Nanobody substitutions against the UPF0102 protein BH708_18805

A glutamate sits on a helix of the target, its negative charge flanked by an alanine and a histidine. That helix and the nearby strands form the site we consider on BH708_18805, a UPF0102 protein from Actinomycetota. Our binder is a nanobody of 126 residues.

The target sequence: MTTAELGRAGEDLAAEHLVACGWQIIERNLQLSQGELDIVALAHTTLVFVEVKTRRTFVTGVPQAAVTTAKLRRLRRLAGEYLMERSTPHRDVRVDVIGVHAHLDGTFSLEHLEAV

The starting nanobody: EVQLVESGGGLVQPGGSLRLSCAASGRTFGINVMAWYRQAPGKGRELVAGITDGGNTNYADSVKGRFTISRDNAKNTLYLQMNSLRPEDTAVYYCVARQLFGADRGGNIYVYKIYWGQGTLVTVSS

In silico complex, binder last:
Amino acid sequence: MTTAELGRAGEDLAAEHLVACGWQIIERNLQLSQGELDIVALAHTTLVFVEVKTRRTFVTGVPQAAVTTAKLRRLRRLAGEYLMERSTPHRDVRVDVIGVHAHLDGTFSLEHLEAV
Amino acid sequence: EVQLVESGGGLVQPGGSLRLSCAASGRTFGINVMAWYRQAPGKGRELVAGITDGGNTNYADSVKGRFTISRDNAKNTLYLQMNSLRPEDTAVYYCVARQLFGADRGGNIYVYKIYWGQGTLVTVSS
């Protein structure tokens, strides 16, 4: 499986996991002027911008979907751009990160870090 | 272990219809999502449609309004009704099942096993 194929598989798993949790997927891979949002979803009345990171076997550093300060700023700018251009009803806005780890035994672990 | 067997592929003219089926067997408890993926010649696999055990669906933009996914939970069978077929729908179609094994001790980690069928070829051509 190529790196691109793994990334798509992880994003698909993340989206399907969120739907199974009762969330509504609003957008996937949304191109905006300043970049791309991986998943925009609605959890009840909270509009959630979800970044998905997929890794094969992870042996060093933080095993979860660690997020740099620069990446968080970029996600928040993209979320702001979305809100200026779209009218999806919501009471709250949130940024989440989902880490997907593909294991050698063919299983996947999914970690959901809320409100980063 | 879960086995997935697809059927219903074949050759069809543009504008025609096909219905794909996928029978799931084995240890099917915990399958919370089933889906159809497809792979066209020279392309990567792409999601076509998915359905949860509660009946919630999602579709790729390229097939919305033309394809309908459904499942019969009693028979552990997934279907894809494909209408208004186009040459660009030509692909090997794969049935996929995502089985949730459970959550961790803290409730934030979910472990999935993903099963793929062997695929069924759909060719849309004059």

Every structure and every change in binding here is computed, not measured. Residues are numbered sequentially along each chain, not by an antibody scheme, and the nanobody's binding loops are CDR1, CDR2 and CDR3. Each design makes one substitution in the best binder so far, the working design, and is compared with it.

We begin with G107R in CDR3. The starting nanobody cannot be placed reliably on the target, so we cannot say what the glycine touches. Does the G107R variant have less affinity than the start?

Result: No, it is predicted to have far more, and it becomes the working design. The arginine only grazes target E111. Their charges are complementary, but so faint a contact hardly explains the gain. Replacing a flexible glycine may help by restricting the shapes the loop can take.

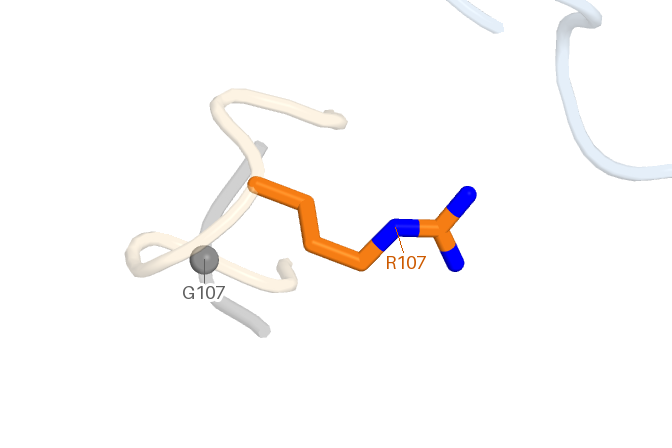
G107R, with the old binder laid onto the new pose, the old side chain gray and the new one orange; target residues, blue in close-ups, are too distant to be drawn here. Throughout, dashed lines are the polar contacts of just the one model drawn; the discussion ignores those that don't recur across predictions.

Further along CDR3, K113 lightly touches target D105, G106 and T107. Could K113N strengthen binding?

Result: No, predicted binding falls sharply, and the nanobody no longer has a dependable placement. The lysine's positive charge near the target's acidic D105 may matter more than its light contacts suggest.

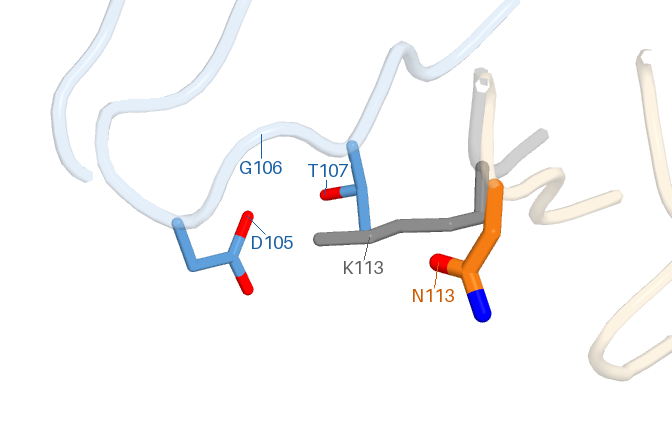
K113N, with the variant laid onto the earlier design's pose, beside target D105, G106 and T107.

F101, also in CDR3, makes no lasting contact with the target. Can you tell me whether F101L improves affinity?

Result: Yes, computed affinity improves, and we carry the leucine forward. It brushes target T107. A smaller hydrophobic side chain may fit the loop more easily, although the contacts offer little explanation.

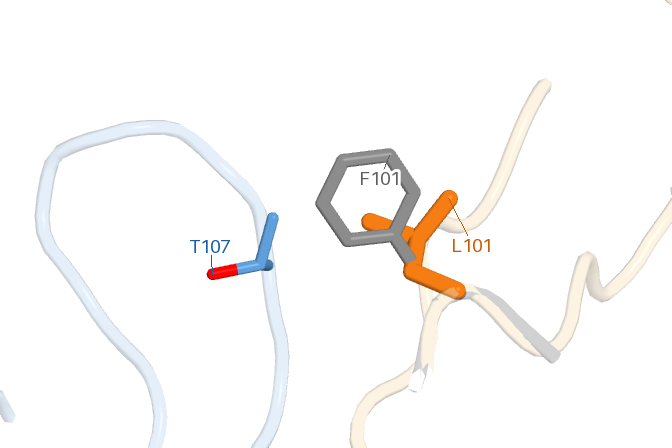
F101L beside target T107.

In CDR1, V33 rests against target E16, the glutamate we began with. Does the V33K variant retain less affinity than the working design?

Result: Yes, it is predicted to retain far less. The lysine still lies against E16 and even forms a salt bridge with it. However, binder Y37 loses its hydrogen bond to target D12, and binder T52 loses its packing against target V19 and A20. The longer, charged side chain seems to disturb the fit along the helix by more than a salt bridge can repay.

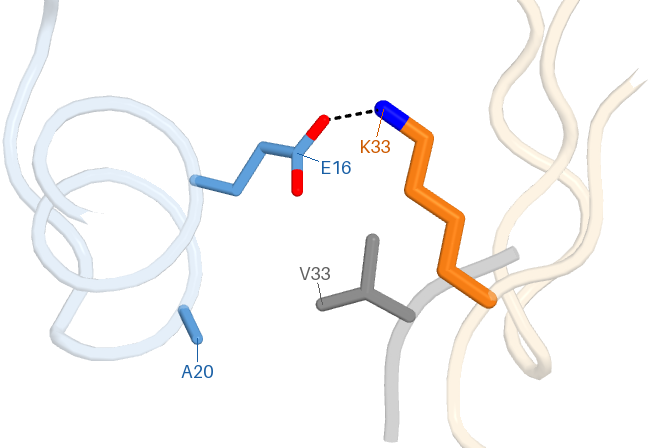
V33K with target E16 and A20.

Y110 in CDR3 touches both parts of the site, leaning on H17 in the target's helix and sharing a backbone hydrogen bond with L110 in a target strand. Could Y110D boost binding?

Result: No, modelled binding is much weaker. The backbone bond survives, but the packing against H17 goes. Binder Y112 also loses its hydrogen bond to that histidine, and binder T52 and N108 lose packing against target V19 and H112, respectively. New contacts, including a salt bridge from binder R107 to target E111, do not compensate. A short, charged aspartate is probably a poor stand-in for a broad aromatic ring.

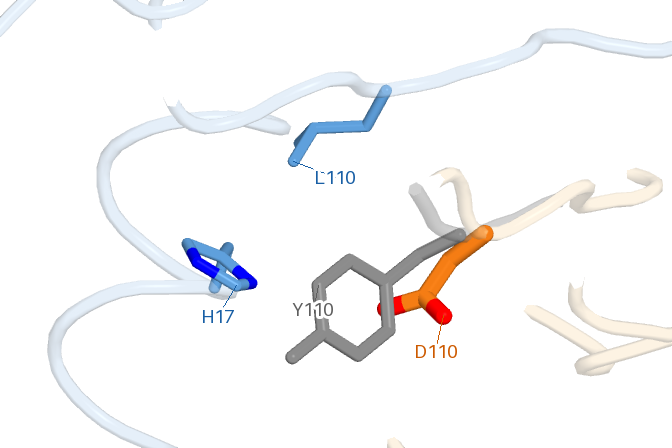
Y110D with target H17 and L110.

Consider Y110R, which puts a long, positive side chain in place of the same tyrosine beside target H17 and L110. Would you say that affinity improves?

Result: No, predicted affinity drops. Arginine keeps both the packing and the backbone bond, and binder N56 and N58 gain contacts with target V19. Yet hydrogen bonds disappear between binder Y112 and target H17, and between binder K113 and the backbone of target D105. Arginine can reach the histidine, but it may not support the surrounding loop as tyrosine does.

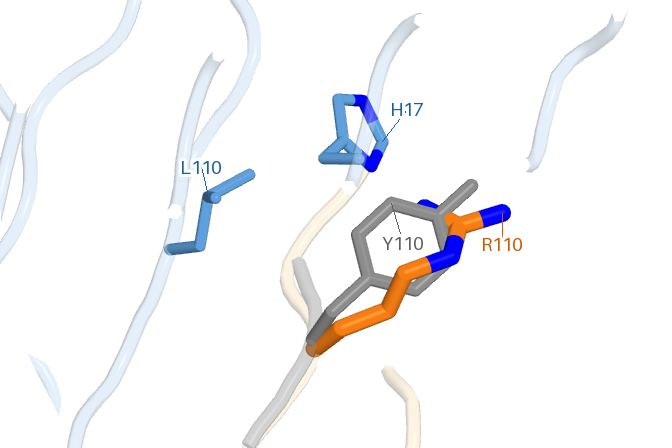
Y110R with target H17 and L110.

N108 in CDR3 pairs its backbone with that of target H112, while its side chain packs against that residue and hydrogen-bonds to its backbone. Does the N108T variant hold less affinity than the working design?

Result: Yes, its computed affinity is far lower. Only the bond between the backbones remains. Threonine branches close to the main chain and has no amide, so it probably lacks the reach and shape for the other contacts.

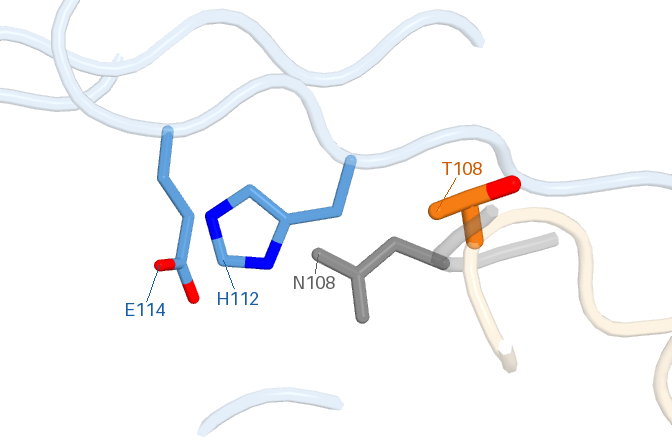
N108T with target H112 and E114.

The binder's Y112, in CDR3, nestles against target L13 and L110, hydrogen-bonds to target H17, and pairs its backbone with target F108. Could Y112K tighten binding?

Result: No, binding is predicted to weaken greatly, and no trustworthy arrangement of the complex emerges. Tyrosine offers a ring to the leucines and a polar group to the histidine. Lysine likely cannot fill both roles, and it would bring a charge onto a hydrophobic patch.

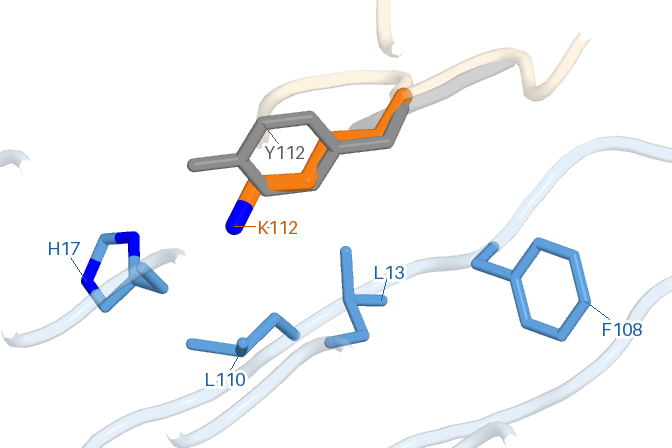
Y112K, with the variant laid onto the earlier design's pose, among target L13, H17, F108 and L110.

Near the end of CDR3, I114 lies against target F108. Can you tell me whether the smaller, more polar side chain of I114T improves affinity?

Result: Yes, predicted affinity improves greatly, and I114T joins the working design. The threonine scarcely reaches F108, but in CDR2, N56 gains a hydrogen bond to the backbone of target V19 and N58 packs against the same valine. Less bulk here may let the nanobody settle better elsewhere, so a hydrophobic contact is not always worth keeping.

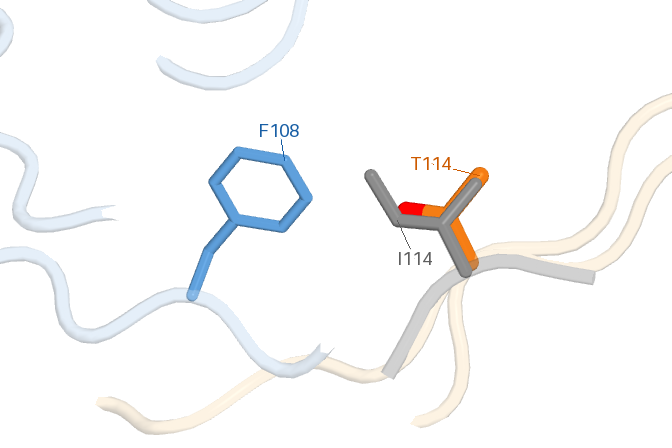
I114T beside target F108.

Binder Y110 still has its packing against target H17 and its backbone bond with target L110. Does the Y110P variant retain less affinity than our updated working design?

Result: Yes, it is expected to retain far less. Both local contacts persist, and binder I109 gains packing against target L110, but binder N108 loses its hydrogen bonds and packing with target H112. Proline constrains the backbone and has no amide hydrogen to donate, so it plausibly spoils the pairing further along the strand.

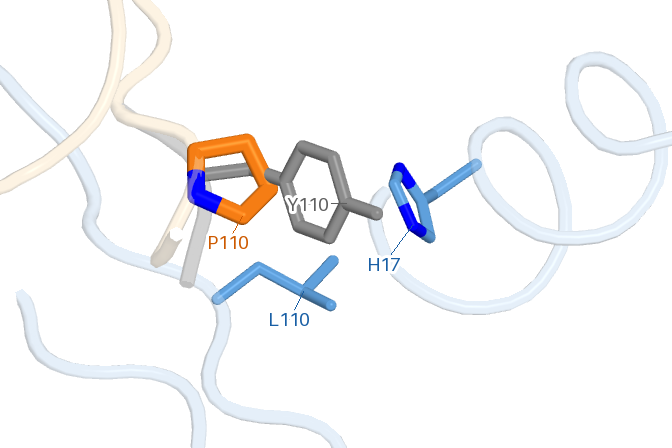
Y110P with target H17 and L110.

Return to binder V33, packed against target E16. Could V33N, which brings a small polar amide, boost binding?

Result: No, modelled binding declines. The asparagine trades the packing for a hydrogen bond to the backbone of E16. Binder R98 gains packing against that glutamate, while binder N56 loses its bond to target V19. The new hydrogen bond may not repay the cost of taking an amide out of water.

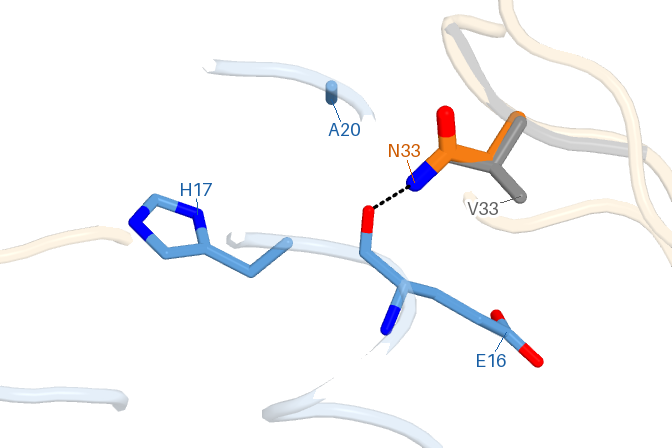
V33N with target E16, H17 and A20.

V33R replaces the same valine beside target E16 with arginine. Would you expect affinity to improve?

Result: No, computed affinity drops. The arginine packs against target E16 and H17, and hydrogen-bonds to the backbone of E16 and to H17. More contacts need not mean a better fit. Taken together, lysine, asparagine and arginine suggest that this position prefers a compact, nonpolar side chain.

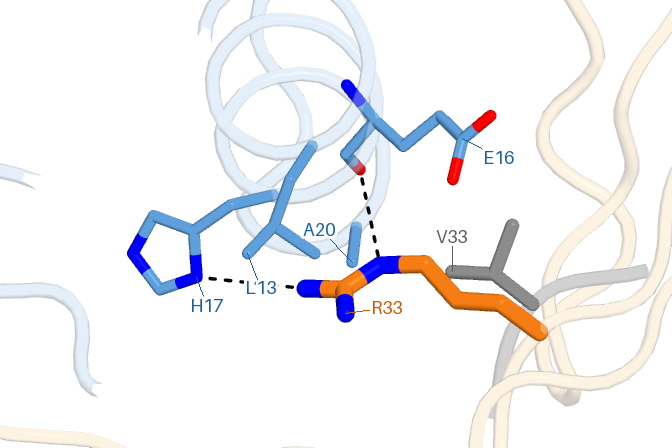
V33R with target L13, E16, H17 and A20.

In the working design, binder R107 now just skims target H112. Does the R107V variant retain less affinity?

Result: No, its predicted affinity is about the same, and we keep the arginine. Valine makes no persistent target contact. Binder I109 gains packing against target V62, while binder N56 loses its bond to target V19. The earlier gain at this position therefore seems to owe more to removing glycine than to adding a positive charge.

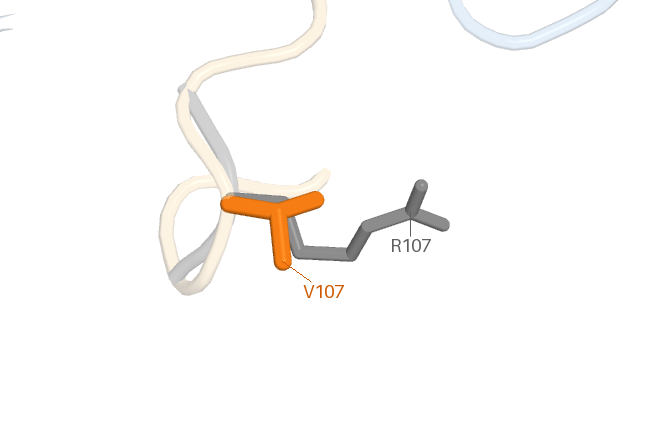
R107V, with no target residue near enough to be drawn.

R105 in CDR3 has no consistent partner on the target. Could the aromatic ring of R105Y strengthen binding?

Result: No, modelled binding stays roughly level, and the working design is unchanged. Tyrosine finds no partner either, which suggests that this position lies outside the interface.

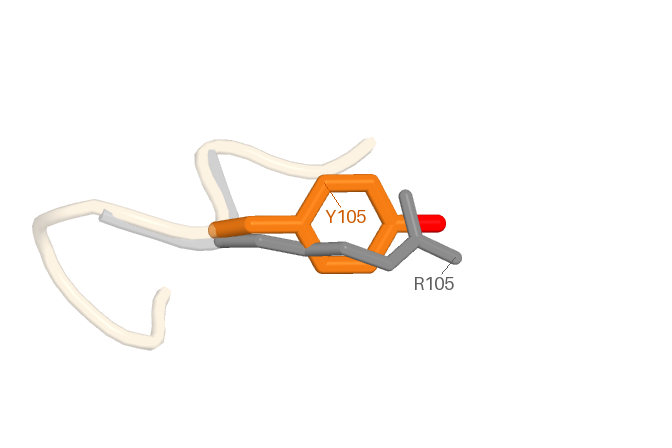
R105Y, with no target residue near enough to be drawn.

In CDR2, N58 sits against target V19. Can you tell me whether N58M improves affinity?

Result: Yes, predicted affinity rises, and the methionine is carried forward. It stretches across target A15, E16 and V19, and binder R98 gains packing against E16. The hydrogen bonds from binder Y37 to target D12 and from binder N56 to target V19 are lost. A flexible, nonpolar side chain probably suits this surface, which offers an alanine, a valine and the carbon stem of a glutamate.

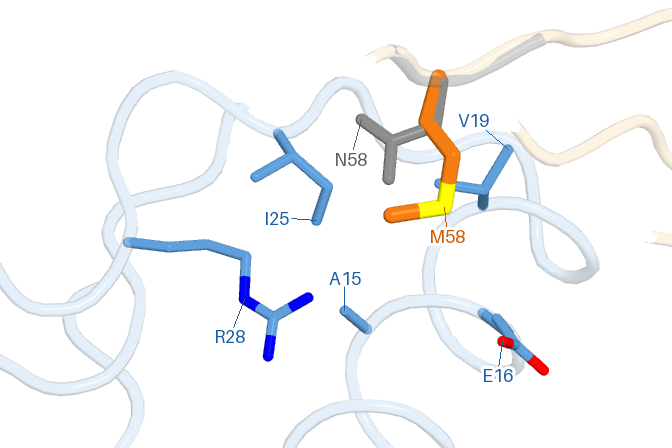
N58M with target A15, E16, V19, I25 and R28.

Recall that binder N108 meets target H112 through backbone pairing, packing and a side-chain hydrogen bond. N108Q keeps the amide but sets it one carbon further out. Does this variant hold less affinity than the working design?

Result: No, computed affinity is about equal, so the asparagine stays. Glutamine keeps the pairing and packing with H112. It gives up the side-chain bond there, but packs against target E114 and hydrogen-bonds to it. Unlike threonine, either amide seems able to reach a partner while staying against the histidine.

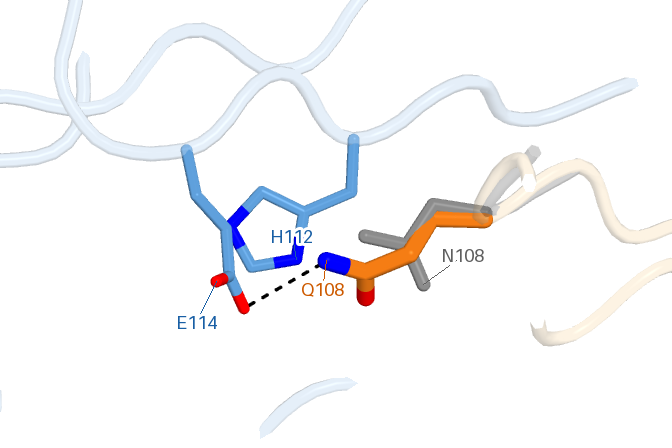
N108Q with target H112 and E114.

The best design of the series thus combines G107R, F101L, I114T and N58M. It is predicted to bind far better than the start, and its interface is modelled with confidence.

Its sequence: EVQLVESGGGLVQPGGSLRLSCAASGRTFGINVMAWYRQAPGKGRELVAGITDGGNTMYADSVKGRFTISRDNAKNTLYLQMNSLRPEDTAVYYCVARQLLGADRGRNIYVYKTYWGQGTLVTVSS

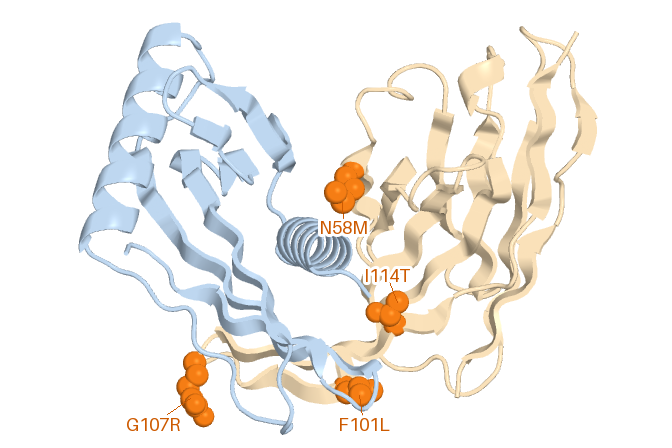
The whole final complex, with the target pale blue, the binder pale orange and the side chains that differ from the start as orange spheres.

What, then, does this target want from a binder? The predictions favor a CDR3 that runs alongside the target's strand, with binder N108, Y110 and Y112 making backbone hydrogen bonds to target H112, L110 and F108, respectively, and binder I109 against target E111. They favor an amide side chain at binder position 108 and tyrosines at 110 and 112, where both rings meet target H17 and the latter also covers target L13.

Along the helix, they favor nonpolar packing, with a compact valine at binder position 33 against target E16 and a methionine at binder position 58 across target A15, E16 and V19. In the final model, binder R98 forms a salt bridge with E16 and binder Y37 hydrogen-bonds to it. Binder Y37 and L47 also rest on target D12, and binder T52 on target V19 and A20. At the margins of the binder's interface, the predictions prefer leucine at 101, lysine at 113, threonine at 114, and arginine or valine over glycine at 107, while 105 accepts arginine or tyrosine.

In the binder, they argue against polar or charged replacements at 33, threonine at 108, a charge in place of either CDR3 tyrosine at the interface, proline at 110 and asparagine at 113. Throughout, they favor the fit of the whole interface over any single added salt bridge or hydrogen bond.